Target, large ribosomal subunit protein bL12 from Treponema denticola: MAALTNEQIIEAIGEKTILELSELIKAMEEKFGVTAAAPVAVVAGGAAGGGAAEEEKTEFTVTLKGLSDPGKKIGVIKEVRNVIPGLGLKEAKELVEGAPKVLKEDVSKEEAAKIKEAITAAGGEVEIA

Starting design, a 66-residue minibinder: SMIRRILERRYEFLEALMNSLLDQLQAVVNAPGDSEAKRAMIRRLQRMIEATDRNIMRVFRLIAQQ

Predicted complex (target, then binder):
């Protein structure tokens, strides 16, 4: 019997019943490791530098400026898809290839920093404004 | 709510698969050389990625309907 092609496997996954999908997910979690509870961070950061700097901005715009390495384009596409739920592959590719492009608007400072960290680690250059 | 949770798990699985396929594609594209075997592997990965993307978008829309 010929092995299934990868396309056939992916199509079969889309047609599985709810019960079969649950079992598949459980098996995949065991095979690829435990999705454990969130780790507890117990490290206290020490010294406070009391910055008196004042800037009031509470909503930020995250812009993809470009790639730091052309060989990391696909990794950046992957992270852009992770940052924007529901973004299709073609749209993510167009964003990365058409940089500079706005990725998100009206996000918190913390969210903007997380996006910058993830995309920078993948090889993208990000500006927060 | 049980259906939504099952669909969300399927979405997470499909996204994990997509991330793995994209990592593999990046590795193959960056590998030195340009051979027919390399080009065939890239085409195979691209087809798998496209099929996975279609399934992700279908599941995402089903979740939005819940």
């Amino acid at each position: 019997m010929a092995a299934l092609t990868n396309e056939q496997i992916i199509e079969a996954i889309g047609e599985k019943t709810i019960l079969e999908l649950s079992e598949l997910i459980k098996a995949m979690e065991e095979k690829f490791g435990v999705t454990a509870a969130a780790p507890v961070a117990v490290v206290a950061g020490g010294a406070a530098g009391g910055g008196a700097a004042e800037e009031e901005k509470t909503e930020f715009t995250v812009t993809l400026k470009g790639l730091s390495d052309p060989g990391k384009k696909i990794g950046v596409i992957k992270e852009v898809r992770n940052v924007i739920p529901g973004l299709g592959l073609k749209e993510a590719k167009e964003l990365v290839e058409g940089a500079p492009k706005v990725l998100k608007e009206d996000v918190s400072k913390e969210e903007a920093a997380k996006i910058k960290e993830a995309i920078t680690a993948a090889g993208g250059e990000v500006e927060i404004a | 709510s049980m259906i939504r949770r099952i669909l969300e798990r399927r979405y997470e699985f499909l996204e994990a698969l997509m991330n793995s396929l994209l990592d593999q594609l990046q590795a193959v594209v960056n590998a030195p050389g340009d051979s027919e075997a390399k080009r065939a592997m890239i085409r195979r990965l691209q087809r798998m990625i496209e099929a996975t993307d279609r399934n992700i978008m279908r599941v995402f829309r089903l979740i939005a309907q819940q």

The site spans two regions of the target. Near the N-terminus, helices present the hydrophobic side chains of Ile13, Ile18 and Leu21. Further along the chain, Ile74 and Leu89 lie among the basic residues Lys72, Lys78 and Arg81, near a loop running from Pro85 to Gly88. The binder has two helices, and each reaches both regions. The effects on binding described here are computational estimates, as are the structures, and would have to be confirmed by experiment. Each variant is made from the template, the best design so far, and compared with it.

Ile6Val, near the start of the binder's first helix, leaves computed binding about the same. Ile6 rests against target Ile18, whereas valine, one carbon smaller, keeps no persistent contact. The binder repositions: its Arg10 gains a contact with target Ser22 and its Arg44 with target Asn6, while its Phe13 leaves target Ile13. These gains and losses may offset one another. The starting design remains the template.

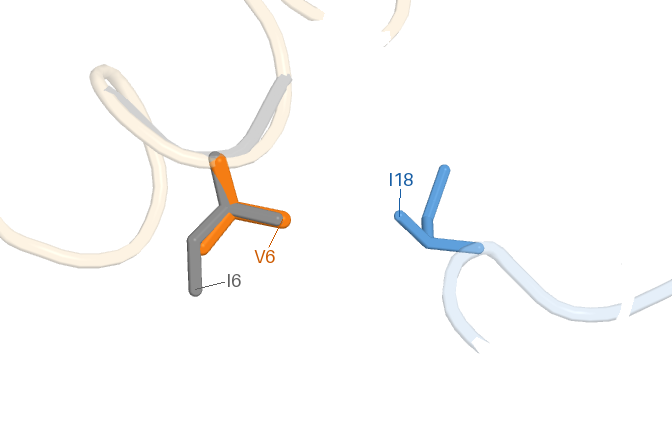
Ile6Val near target Ile18, with the old binder laid onto the new pose, the old side chain in gray, the new one in orange and the target residue in blue. Throughout, dashed lines are the polar contacts of just the one model drawn; the text follows the consensus of the predictions, so the two can differ.

Met18Trp, in the middle of the first helix, is strongly disfavored by the calculation. Met18 only grazes target Arg81, yet with tryptophan there the binder can no longer be placed reliably on the target. So slight a contact does little to explain the result, although a large, rigid indole may not fit where a flexible methionine does.

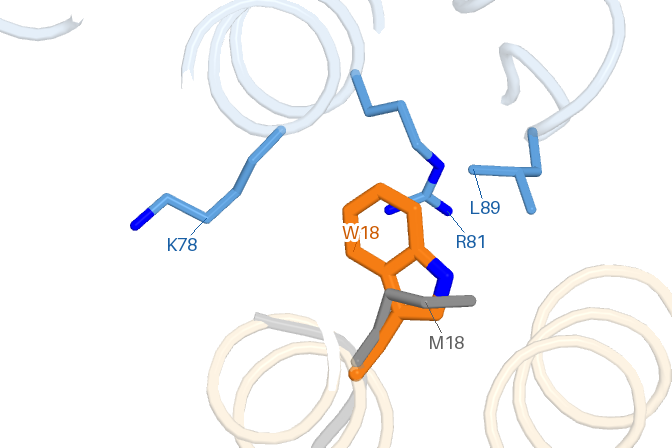
Met18Trp laid onto the earlier design's pose, with target Lys78, Arg81 and Leu89.

With Glu15Trp, about one turn earlier in the same helix, computed binding goes down sharply. Glu15 forms a salt bridge with target Arg81, and the variant has no well-defined binding mode. A bulky, mostly nonpolar ring is probably a poor replacement for a slender side chain that can accept hydrogen bonds from the arginine.

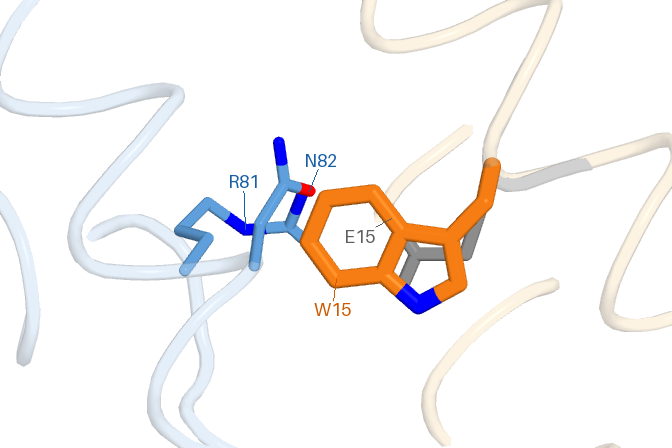
Glu15Trp superimposed on the earlier design's pose, beside target Arg81 and Asn82.

The calculation heavily disfavors Leu25Val, further along the first helix. Leu25 makes a hydrophobic contact with target Ile74, and after the substitution the binder's position is uncertain. Valine is also nonpolar, but it is shorter and less suited to a helix, so both reach and helical stability may suffer.

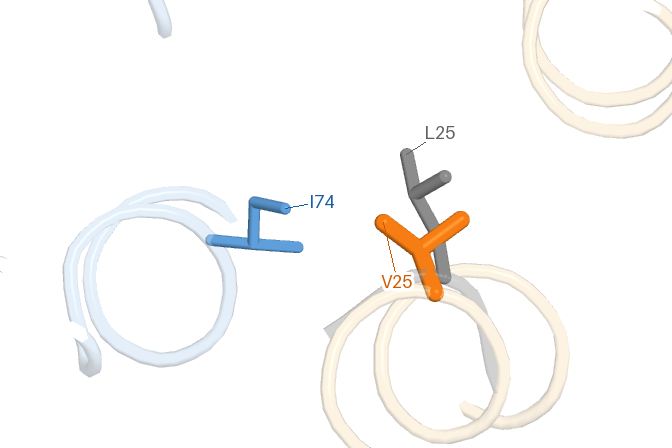
Leu25Val and target Ile74, with the variant laid onto the earlier design's pose.

Met18Leu lowers computed binding, though less severely than tryptophan at this position. The template's light contact with target Arg81 cannot be compared with a new one, because the variant yields no dependable arrangement of the complex. Leucine preserves hydrophobicity and approximate size, so the two substitutions together suggest that methionine's unbranched, flexible shape matters. Met18 is retained.

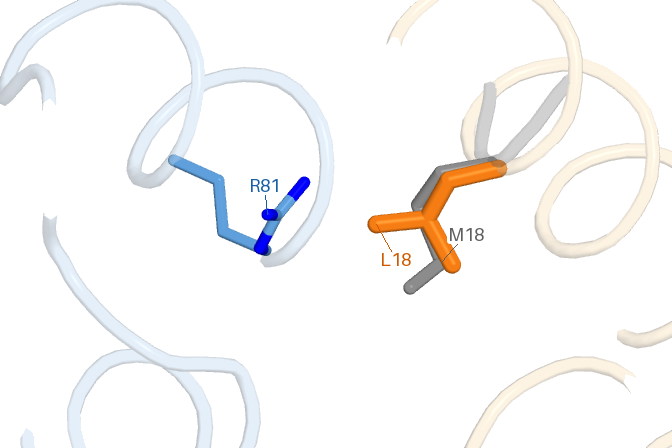
Met18Leu placed on the earlier design's pose, next to target Arg81.

Computed binding falls steeply with Leu22Ile, in the first helix. Leu22 lies against target Ile74 and Lys78, where it can meet both a hydrophobic side chain and the aliphatic stem of a lysine. The isoleucine variant cannot be positioned with confidence. Since the two residues are isomers, the likely cause is shape: branching at the beta carbon moves bulk toward the backbone and restricts how the side chain can point.

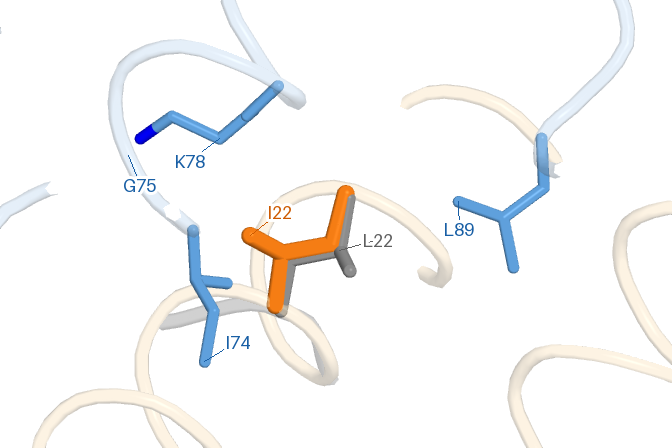
Leu22Ile laid onto the earlier design's pose, among target Ile74, Gly75, Lys78 and Leu89.

Leu22Val is also strongly disfavored. No reliable complex emerges to show what becomes of the contacts with target Ile74 and Lys78. Valine shares isoleucine's beta branch and is smaller, which supports the inference that this position needs its bulk further from the backbone. The template is still the starting design.

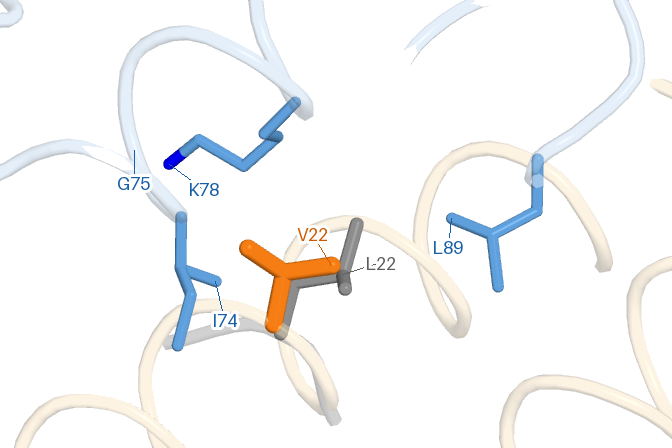
Leu22Val superimposed on the earlier design's pose, with target Ile74, Gly75, Lys78 and Leu89.

Met57Gln, in the binder's second helix, is strongly favored by the calculation. Met57 sits against target Gly86, whereas glutamine brushes Gly86, Leu87 and Gly88 along the same loop. The binder shifts, and its Phe13 loses contact with target Ile13. A polar amide may suit the exposed backbone of a glycine-rich loop better than methionine does, but no new hydrogen bond is seen, and these light contacts do not account for the size of the gain. The Met57Gln variant becomes the template.

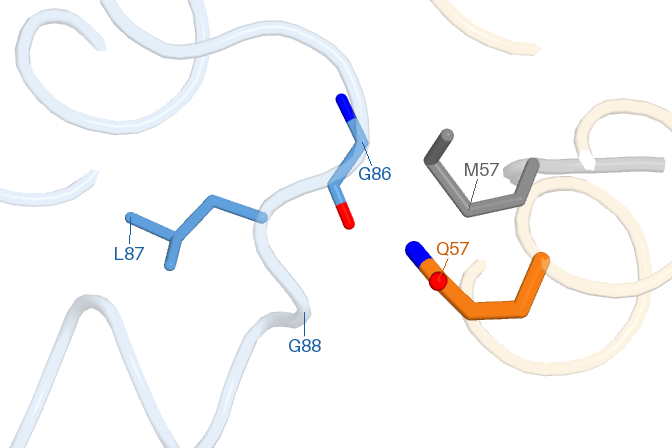
Met57Gln beside target Gly86, Leu87 and Gly88.

On this template, Leu22Gly brings a large drop in computed binding. Glycine removes the side chain that meets target Ile74 and Lys78, and the binder's placement becomes unresolved. The loss of nonpolar surface probably contributes, as may glycine's tendency to loosen a helix.

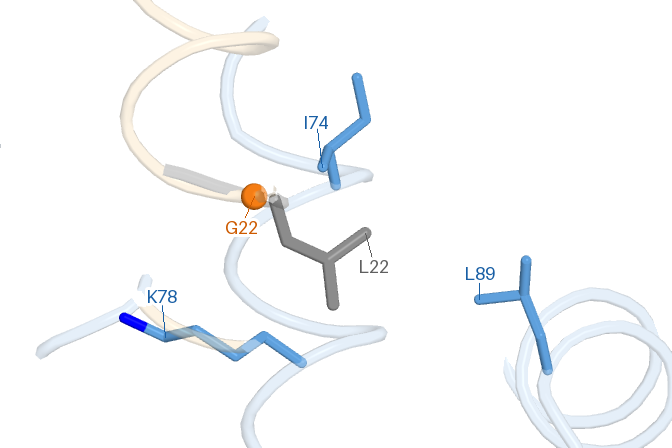
Leu22Gly laid onto the earlier design's pose, with target Ile74, Lys78 and Leu89.

Leu45Ile, in the second helix, is disfavored. Leu45 has no lasting contact with the target in this template, while isoleucine meets target Leu24 in a shifted complex. The added contact does not explain the decline. Beta branching may disturb the helix or its fit within the binder at a cost that outweighs the new interaction.

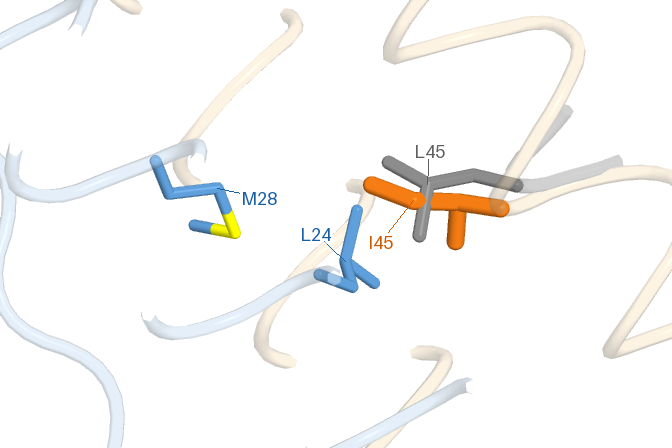
Leu45Ile with target Leu24 and Met28.

With Asn19Asp, in the first helix, computed binding goes down by a wide margin. Both asparagine and aspartate lie against target Lys78, but the binder moves and its Asp23 loses close packing with that lysine. A negative charge beside a lysine might seem useful, yet Asp23 already supplies one a helical turn away. A second carboxylate may repel the first or compete for the same partner.

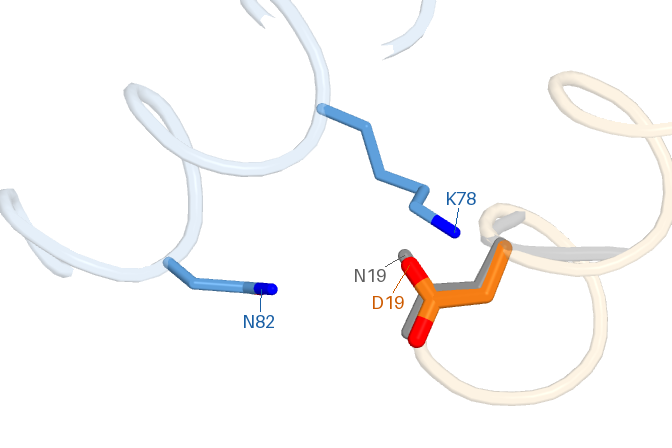
Asn19Asp near target Lys78 and Asn82, with the old binder laid onto the new pose.

With Glu15Gln, computed binding goes up. The salt bridge to target Arg81 becomes a hydrogen bond, and the binder adjusts its position. Glutamine keeps glutamate's length and an oxygen that can accept a hydrogen bond. Taken with the tryptophan result, this suggests that position 15 needs a polar partner of suitable size for Arg81 more than it needs a negative charge, though the contacts do not show why the neutral residue does better. Glu15Gln is carried forward, making the template Glu15Gln/Met57Gln.

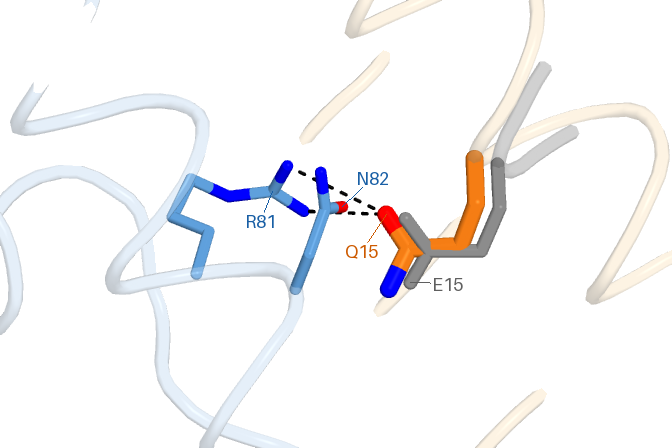
Glu15Gln beside target Arg81 and Asn82.

The calculation disfavors Ile49Gln, in the second helix. Ile49 nestles against target Leu89, whereas glutamine makes only marginal contact with it as the binder shifts. The substitution probably gives up a useful hydrophobic pairing. Unlike positions 15 and 57, which face an arginine and a glycine-rich loop, this one faces a leucine side chain that offers an amide no polar partner.

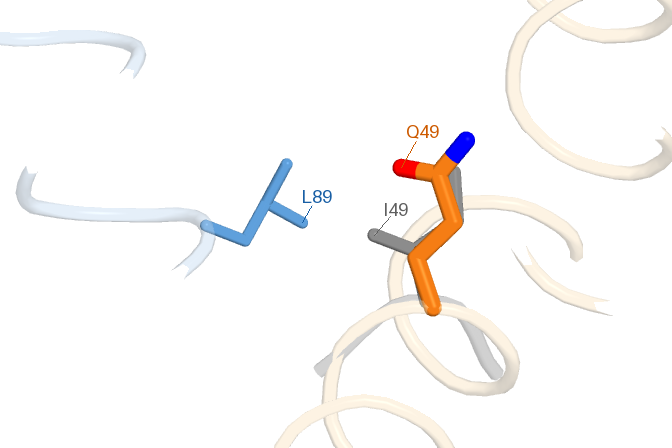
Ile49Gln and target Leu89, with the old binder superimposed on the new pose.

Leu22Phe leaves computed binding essentially unchanged. The ring keeps leucine's contacts with target Ile74 and Lys78 and extends to Ile77, Arg81 and Leu89. In the shifted complex, binder Gln24 meets target Val34, and binder Gln26 gains a hydrogen bond to the backbone of target Gly71 while losing contact with Lys72. Phenylalanine, like leucine, branches at the gamma carbon, which may be why it is tolerated where isoleucine, valine and glycine are not. The broader contact brings no clear predicted benefit, and the template keeps Leu22.

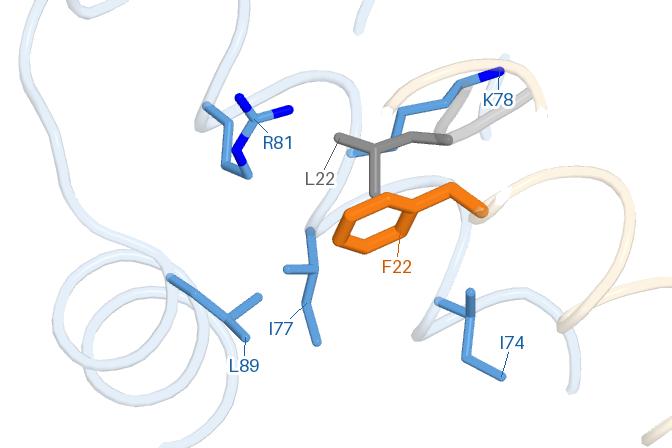
Leu22Phe among target Ile74, Ile77, Lys78, Arg81 and Leu89.

Asn19Gly is strongly disfavored by the calculation. Asparagine's contact with target Lys78 dwindles to a glancing one, and the binder moves. Glycine may cost both side-chain packing and helical stability. Together with the aspartate result, this points to a preference for a neutral side chain long enough to reach the lysine.

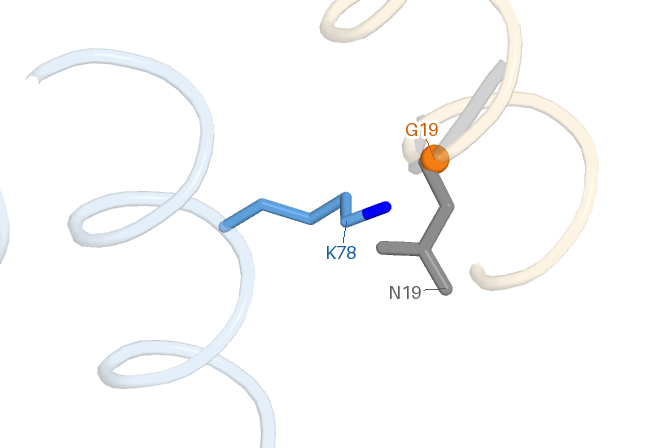
Asn19Gly next to target Lys78, with the old binder laid onto the new pose.

Asn30Glu, at the end of the first helix, reduces computed binding. Asn30 forms a hydrogen bond with the backbone of target Gly71, whereas glutamate lies along target Lys72 and forms a salt bridge with it. The binder shifts, and its Gln26 gains hydrogen bonds to the backbone of target Gly71 and Ile74. These additions do not explain a decline. One possibility is that a salt bridge to a flexible loop lysine is worth less than the original link from amide to backbone. Asn30 stays.

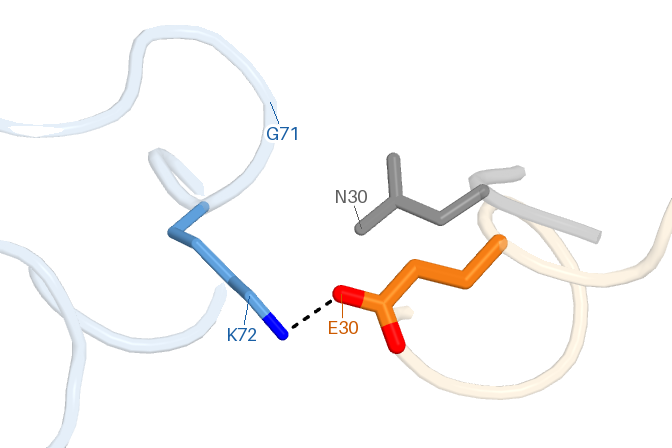
Asn30Glu with target Gly71 and Lys72.

Tyr11Phe, in the first helix, is neither favored nor disfavored to any clear degree. Tyrosine skims target Pro85 and Gly86, and after a shift of the binder phenylalanine skims only Gly86. The hydroxyl appears to contribute little at this edge of the interface, and the substitution is not adopted.

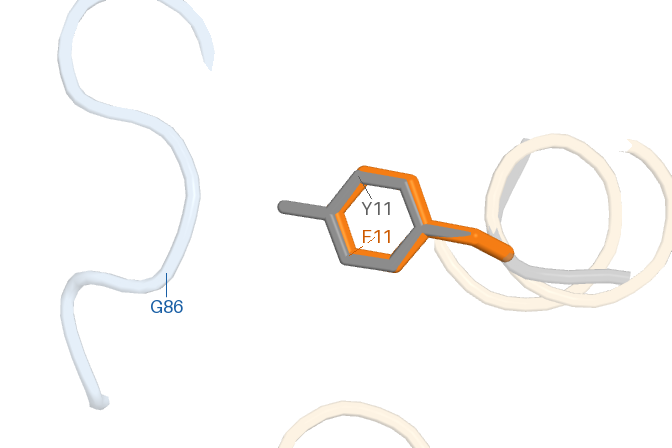
Tyr11Phe near target Gly86, with the old binder superimposed on the new pose.

The best design overall is Glu15Gln/Met57Gln, with a confidently predicted interface and computed binding far above that of the starting design: SMIRRILERRYEFLQALMNSLLDQLQAVVNAPGDSEAKRAMIRRLQRMIEATDRNIQRVFRLIAQQ

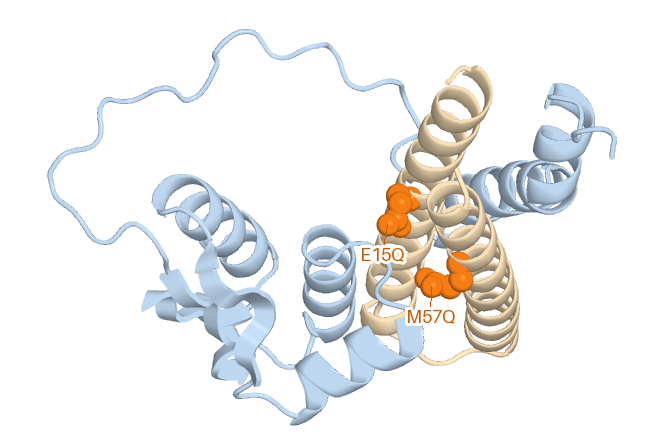
The whole final complex, with the target in pale blue, the binder in pale orange and the Glu15Gln/Met57Gln side chains as orange spheres.

Against this target, the predictions favor a binder that covers Ile74 and Leu89 with well-shaped hydrophobic side chains and offers mostly neutral polar groups around them. Binder Leu22 and Leu25 cover target Ile74, with phenylalanine an acceptable alternative at position 22, and binder Ile49 covers target Leu89. Among the residues tried, amides are preferred at four binder positions: Gln15 facing target Arg81, Asn19 against Lys78, Asn30 at the backbone of Gly71, and Gln57, the largest gain, near the loop from Gly86 to Gly88. Methionine is preferred at position 18 and leucine at position 45.

Other contacts in the final model are untested by substitution. Binder Asp23 forms a salt bridge with target Lys78, binder Gln26 and Asp53 hydrogen-bond to the target backbone at Gly75 and Leu89 respectively, and binder Phe60 rests on target Pro85 and Gly86. Binder Phe13, Leu17, Met41, Met48 and Val59 help cover the target's hydrophobic N-terminal helices.

The predictions argue against beta-branched residues at binder positions 22, 25 and 45, glycine at 19 and 22, tryptophan at 15 and 18, leucine at 18 and glutamine at 49. Despite the target's nearby lysines and arginine, they also favor amides over carboxylates at 15, 19 and 30, so an extra contact or an opposite charge is not by itself enough to raise computed binding.